Scientist: The target is a B12-binding domain-containing protein from Thermoplasmata: MSDPRLDALMSEFESGRVPLLQFIRSAKDILDSMDEGLEIIGKAYVGSFGNHTEGRDLMSCLLRISGFETVVADRHVSVETMIKSCAEDPTIDVLCLSVQTTYDCPSLYDLEELLEEAGIRDRLIVNVGGAAINEFLAEKMGSDVFSRSAVESTRLIKEKVLERKGL

The starting nanobody, numbered sequentially like the target, is: QVQLVQSGGGLVQAGGSLRLSCAASVRTFSDLILGWYRQAPGKQRELVADISTDGSTSYADSGKGRFTISRDNAKNTVYLQMNRLKPEDTAVYYCHAVFPWFGGLLAWGQGTQVTVSS

The predicted pose of the binder on its target:
């Protein structure tokens, strides 16, 4: 279930030969042009905090390439609203959040507690990443994976979803 | 390593203008998220303005309408244009750069003093 154009694009991105915004645009174009699409294995809610949407958009592309439908939160949507959206759609398997500056980190200090209060923590594979997130913060916020590489984070998310579904 | 080198500060009368510059020593400048922060004596460092890779900007209320952040990817430089300066704008100003992908680099400029006399 791979597409040669996506494989080539991923190779170019991982080697640093394609800038970030060009990778995102090209990936969206290829994915949107596919007649039958990729085999869908799950659904991910993808969000970001502050003014910066680059991590959100990159992770959405990587997740789509990996077989996820994505729901992408608009800029400036609150964590509470994102949690409500996940609670209202029980088909969501993944909550994927990016934080690019330390100024935006306080939005996520209570993330795991909020997910537990909403009764959805156990359903979700949670990924918290971005330039401002180290392994300690990811663990504190309740992230189920941690990697400095967006590609590796996506692979780890996919593994956990497939394992949960017995695939 | 990303090195950020700042210039353009100084002393200015209230109501005046300054333009801060921050040049980055990096091949991938267009992938950076950039920002300006400031720290007045006895206060915490606070966000002034930031600019995304696509050029989208945001501003803290204290400078909204008076300050403009911009970037010139050809020159690897981010700017803060500060107009109608007030004594309350007196602070050390820092540029900041991050890569938006996981494993990105966090870098700060050396700081530049802006002093606004009444």
């Amino acid at each position: 279930m791979s597409d040669p154009r996506l494989d080539a694009l991923m190779s170019e991105f991982e080697s640093g030969r394609v800038p970030l915004l060009q990778f995102i645009r090209s990936a969206k174009d290829i994915l949107d042009s596919m007649d039958e699409g990729l085999e869908i294995i799950g659904k991910a809610y993808v969000g970001s905090f502050g003014n910066h949407t680059e991590g959100r958009d990159l992770m959405s592309c990587l997740l789509r390439i990996s077989g996820f439908e994505t729901v992408v939160a608009d800029r400036h949507v609150s964590v509470e609203t994102m949690i409500k959206s996940c609670a209202e759609d029980p088909t969501i398997d993944v909550l994927c959040l990016s934080v690019q500056t330390t100024y935006d980190c306080p939005s996520l200090y209570d993330l795991e507690e909020l997910l537990e209060e909403a009764g959805i923590r156990d359903r979700l594979i949670v990924n918290v990443g971005g330039a401002a997130i180290n392994e300690f913060l990811a663990e504190k916020m309740g992230s189920d994976v941690f990697s400095r590489s967006a590609v590796e984070s996506t692979r780890l998310i996919k593994e956990k979803v497939l394992e949960r579904k017995g695939l | 390593q990303v090195q950020l080198v700042q210039s353009g500060g100084g002393l200015v009368q209230a109501g005046g203008s300054l333009r801060l510059s921050c040049a980055a020593s990096v091949r991938t400048f267009s992938d950076l998220i950039l920002g300006w922060y400031r720290q007045a004596p006895g206060k915490q460092r606070e966000l002034v303005a930031d600019i995304s890779t696509d050029g989208s900007t945001s501003y803290a209320d204290s400078g909204k309408g008076r300050f403009t952040i911009s970037r010139d990817n050809a020159k690897n430089t981010v700017y803060l244009q500060m107009n109608r300066l007030k004594p309350e704008d007196t602070a050390v100003y820092y540029c900041h750069a991050v890569f938006p992908w996981f494993g990105g680099l966090l870098a700060w400029g050396q700081g530049t003093q802006v002093t606004v006399s009444s």

Colleague: None of these binders has been made or tested; all structures and binding effects are predictions.

Scientist: Binder Val98, in CDR3, only grazes target Gln100 and Ala131. Is V98S affinity-enhancing, affinity-reducing or neutral?

Colleague: Affinity-enhancing, as predicted. Ser98 hydrogen-bonds to Gln100, probably making better use of this polar neighbor than valine can. This design becomes the parent.

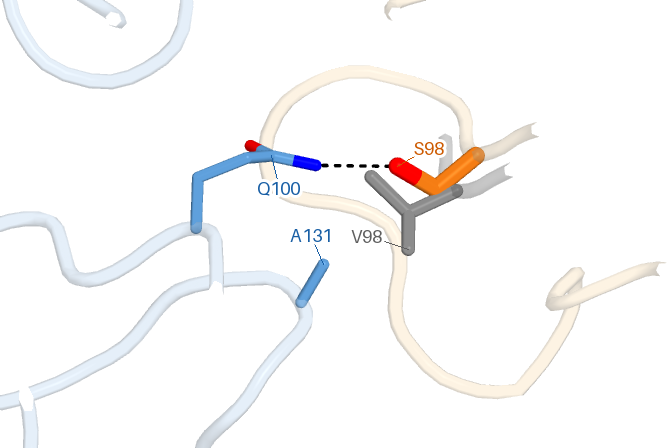
V98S near target Gln100 and Ala131, with the old side chain gray, the new one orange and target residues blue. The close-ups each come from a single predicted structure, whose polar contacts are dashed; only those that persist from model to model count as bonds in the text.

Scientist: In CDR2, Ser52 hydrogen-bonds to target Asn51 and His52, and Ser56 to Asn51 and Arg75. CDR3's Gly103 brushes target Ala131 and Arg148. With S52Y, S56Y and G103H, does the nanobody bind more or less avidly?

Colleague: Far less avidly, by prediction. No reliable bound arrangement emerges. Crowding is plausible, since each side chain grows, but no single mutation can be blamed.

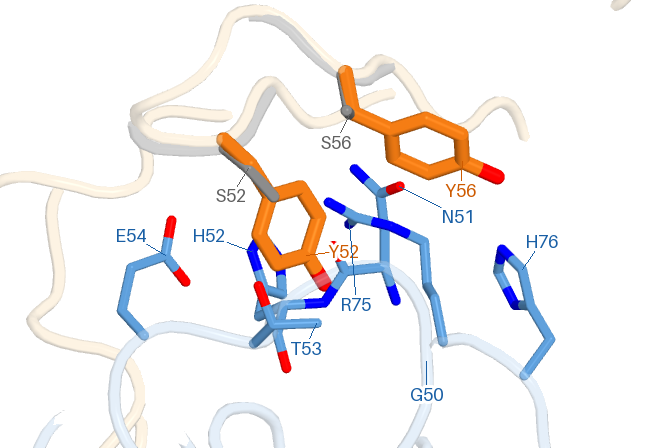
S52Y and S56Y laid onto the parent's pose, near target Asn51, His52 and Arg75.

Scientist: How does S52Y alone fare, replacing the serine bonded to target Asn51 and His52?

Colleague: It is predicted to fare far worse, again without a dependable pose. This mutation suffices, perhaps because the ring cannot fit where serine does.

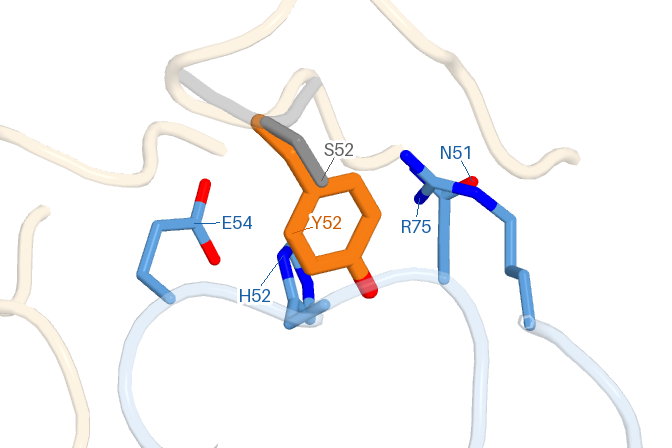
S52Y laid onto the parent's pose, beside target Asn51 and His52.

Scientist: How would S52I, at that same hydrogen-bonding serine, change engagement?

Colleague: It greatly weakens modelled engagement, leaving the pose uncertain. Isoleucine and tyrosine together suggest that this position needs something small and polar.

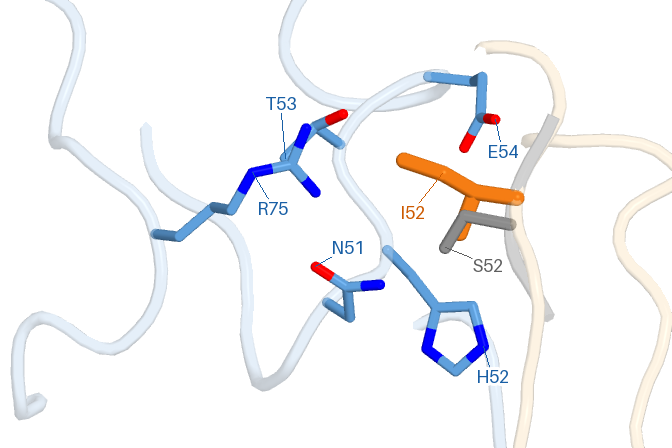
S52I beside target Asn51, His52 and Glu54.

Scientist: CDR2's Asp50 packs against and hydrogen-bonds to target His52, Ser98 bonds to Gln100, and Gly103 skims Ala131 and Arg148. How would you classify D50Q with S98R and G103R?

Colleague: Strongly affinity-reducing in the predictions, with no convincing placement on the target. The arginines may be too long or too positive near target Arg148, but their effects aren't isolated.

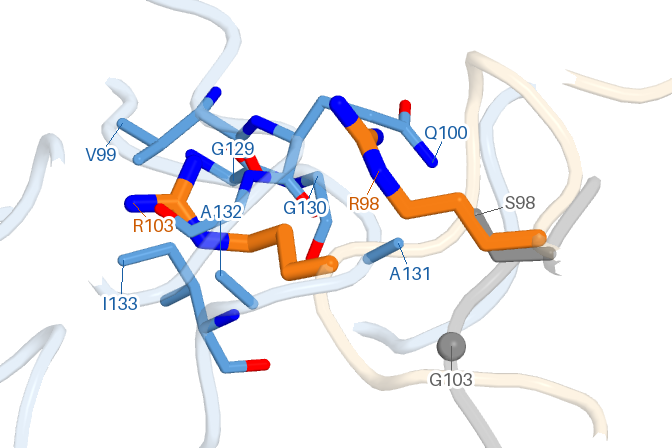
G103R and S98R laid onto the parent's pose, near target Gln100, Gly130 and Ala131.

Scientist: Next come S56V, S98A and F99N. Ser56 bonds to target Asn51 and Arg75, while Ser98 and the backbone of CDR3's Phe99 bond to Gln100. More avid or less?

Colleague: Less avid, the predictions say. Val56 keeps the backbone bond to Asn51 but loses Arg75, and Ala98 and Asn99 scarcely reach Gln100. The missing hydrogen bonds probably share the cost.

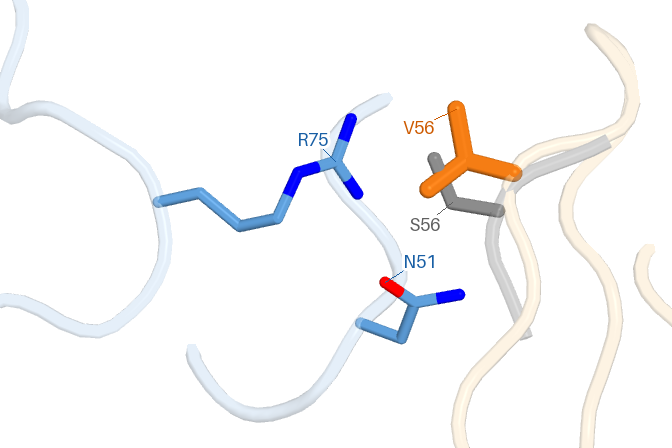
S56V near target Asn51 and Arg75.

Scientist: CDR1's Asp31 rests on target Pro19 and Leu20 and bonds to the Leu20 and Leu21 backbone. CDR2's Thr53 packs against target Leu21 and Glu54, hydrogen-bonding to the latter. CDR3's Leu106 has no stable contact. How do D31L, T53R and L106V fare together?

Colleague: Far worse, as modelled, and the nanobody docks differently. Leu31 meets target Lys84, Arg53 forms a salt bridge with Glu88 while lying near the like-charged Lys84, and Val106 stays uninvolved. Losing the original polar anchors may explain the move.

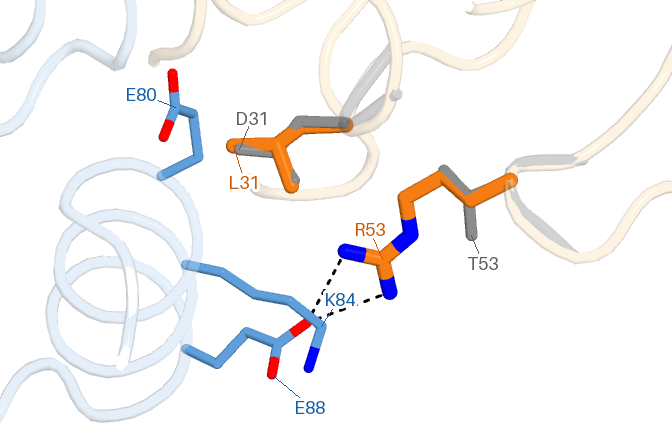
T53R and D31L, with the parent laid onto the new pose, near target Glu80, Lys84 and Glu88.

Scientist: Thr53 contacts target Leu21 and Glu54, and its neighbor Asp54 forms a salt bridge with target Arg75. What would T53V with D54Y do to engagement?

Colleague: They strengthen predicted engagement. Val53 keeps the packing and the backbone bond to Glu54, while Tyr54 lies against Leu21 and Glu54 and hydrogen-bonds to Asp57. Added packing and less negative charge beside these acids likely outweigh the lost salt bridge and hydrogen bonds. The pair carries forward as the parent.

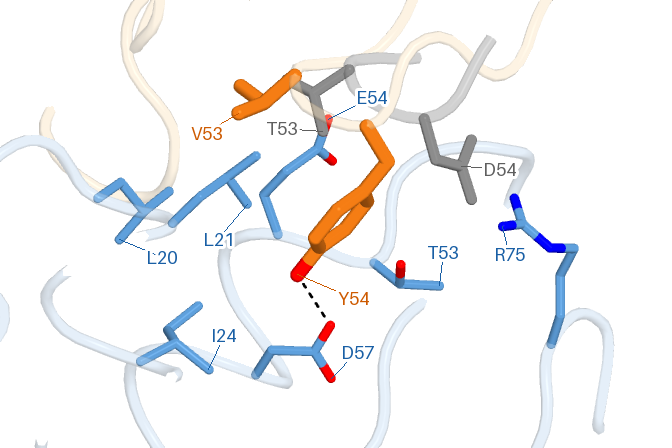
T53V and D54Y among target Leu21, Glu54, Asp57 and Arg75.

Scientist: CDR1's Ser30 grazes target Pro19, Asp31 packs there and bonds to the Leu20 backbone, and CDR3's Pro100 sits against Leu20 and Glu54. Which class fits S30R, D31H and P100T?

Colleague: Predicted to be sharply affinity-reducing. Arg30 finds no lasting partner and His31 keeps only Pro19. Thr100 gains hydrogen bonds to target Gly55 and Gln100 but leaves Leu20. Losing hold of Leu20, and perhaps proline's rigidity, may matter more than those new bonds.

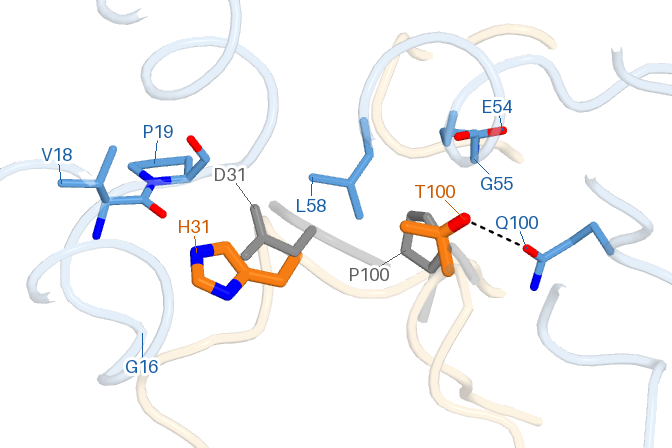
P100T and D31H near target Pro19, Glu54, Gly55 and Gln100.

Scientist: Tyr54 contacts target Leu21, Glu54 and Asp57, Ser56 now has no steady partner, and Phe99's backbone bonds to Gln100. Is binding more or less avid with Y54D, S56V and F99N?

Colleague: It is expected to be less avid. Binder Asp54 sits close to the similarly charged target Glu54, Val56 adds no contact, and Asn99 loses the backbone bond. Repulsion and lost packing probably contribute.

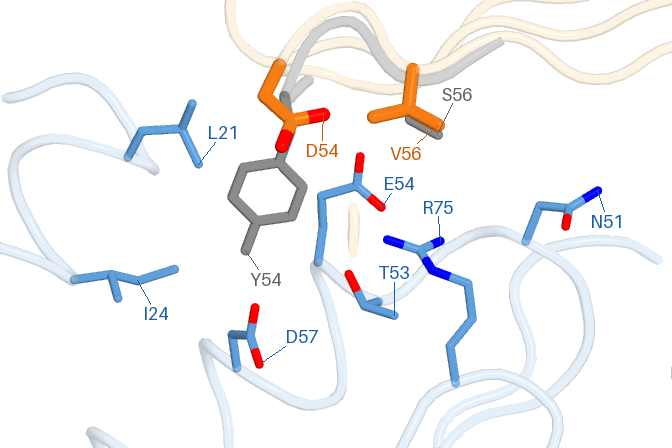
Y54D and S56V near target Leu21, Asn51, Glu54 and Asp57.

Scientist: Phe102 in CDR3 leans on target Arg148. How does F102L fare?

Colleague: About equally in the predictions, so the parent stays. Leu102 only brushes Ala131 and Arg148, suggesting that the ring's contact is worth little.

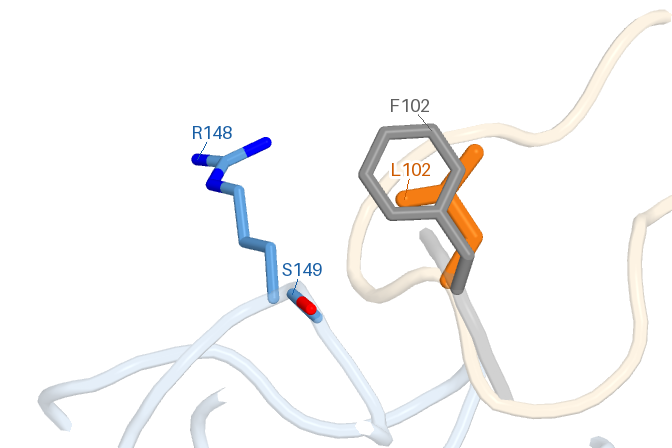
F102L beside target Arg148 and Ser149.

Scientist: CDR1's Ile33 packs against target His52, Glu54 and Gln100. Tyr54 contacts Leu21, Glu54 and Asp57, and Phe102 meets Arg148. How would I33V, Y54I and F102V change engagement?

Colleague: They weaken computed engagement. Val33 loses Glu54, Ile54 retains only Leu21, and Val102 makes just glancing contacts. The smaller side chains seem to cover too little surface together.

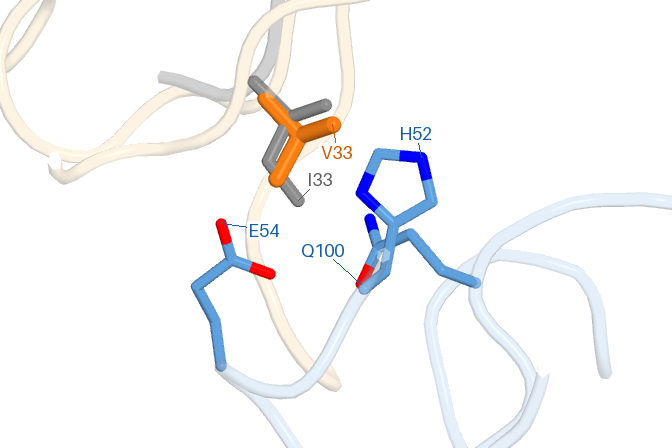
I33V near target His52, Glu54 and Gln100.

Scientist: Phe99 bonds through its backbone to target Gln100, Phe102 rests on Arg148, and Leu106 lacks a steady contact. How do you classify F99D, F102L and L106Q?

Colleague: Affinity-enhancing, by prediction. Asp99 keeps the backbone bond and Gln106 has no regular partner, but Leu102 now nestles against hydrophobic target Phe13, Leu20 and Leu58. Binder Trp101 gains packing with Arg148 and Ser149 and a bond to the Ser147 backbone. Since F102L alone was neutral, the combination may reseat CDR3. This is the new parent.

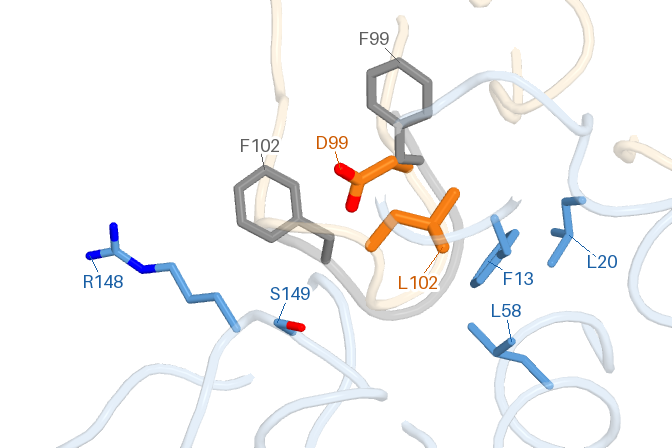
F102L and F99D, with target Phe13, Leu20, Leu58 and Arg148.

Scientist: Asp50 hydrogen-bonds to target His52, and Ser58 in CDR2 lightly touches Asn51. Does D50Q with S58N bind more or less avidly?

Colleague: Less avidly, as modelled. Gln50 still bonds to His52 and also packs against it, while Asn58 gains a bond to Asn51. These contacts don't explain the decline.

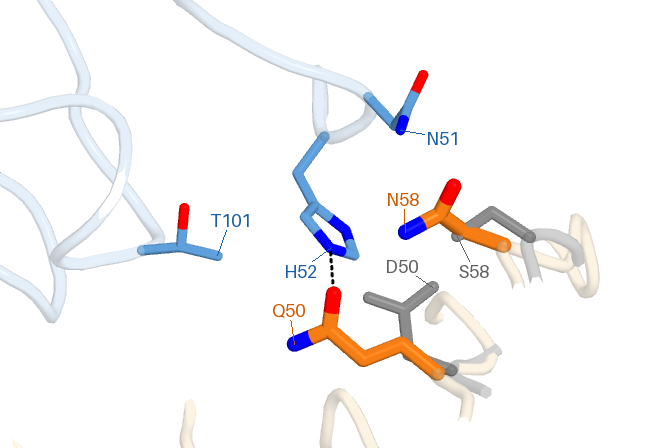
D50Q and S58N near target Asn51, His52 and Thr101.

Scientist: Ser98 hydrogen-bonds to target Gln100. How does S98H fare?

Colleague: It is predicted to fare about equally, and the parent stays. His98 bonds to the Gln100 backbone and packs against Ala131, but Asp99 loses its bond and Leu102 slips from Leu20 and Leu58. Gains and losses may cancel.

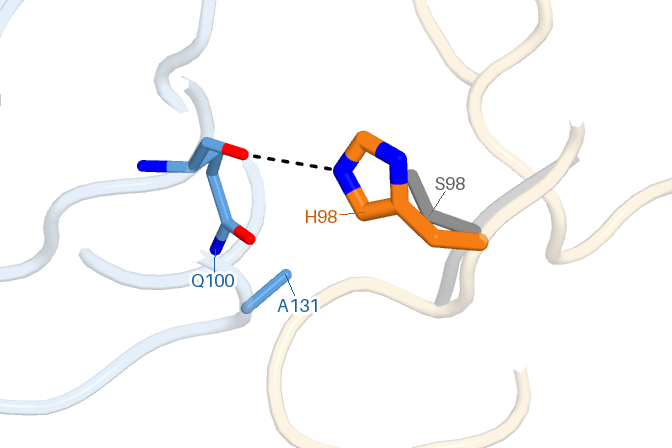
S98H beside target Gln100 and Ala131.

Scientist: Which design is best overall?

Colleague: The one carrying T53V, D54Y, V98S, F99D, F102L and L106Q. It has a confidently modelled interface and far better predicted binding than the start: QVQLVQSGGGLVQAGGSLRLSCAASVRTFSDLILGWYRQAPGKQRELVADISVYGSTSYADSGKGRFTISRDNAKNTVYLQMNRLKPEDTAVYYCHASDPWLGGLQAWGQGTQVTVSS

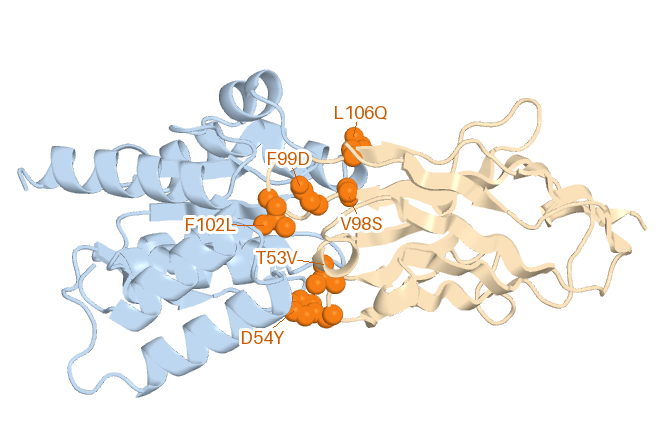
The final complex, with the target pale blue, the binder pale orange and the side chains that differ from the start as orange spheres.

Scientist: What does this target want from a binder?

Colleague: The predictions favor a large aromatic residue at binder position 101, where tryptophan lies among target Met59, the strands bearing Cys96 and Val128, and the stretch from Ser147 to Ser153. Beside it, hydrophobic Leu102 covers target Phe13, Leu20 and Leu58, and Gly103 pairs backbones with Arg148. Binder position 98 suits a modest hydrogen-bonding side chain facing target Gln100.

Around target Leu20, Leu21 and Glu54, they favor Asp31's hydrogen bond and packing from Ile33, Val53, Tyr54 and Pro100. Near target Asn51 and His52, they favor keeping Asp50 and the small, polar Ser52. They disfavor bulk at binder position 52, an acid at 54, and combinations that give up the hydrogen bonds to target Leu20 or Gln100.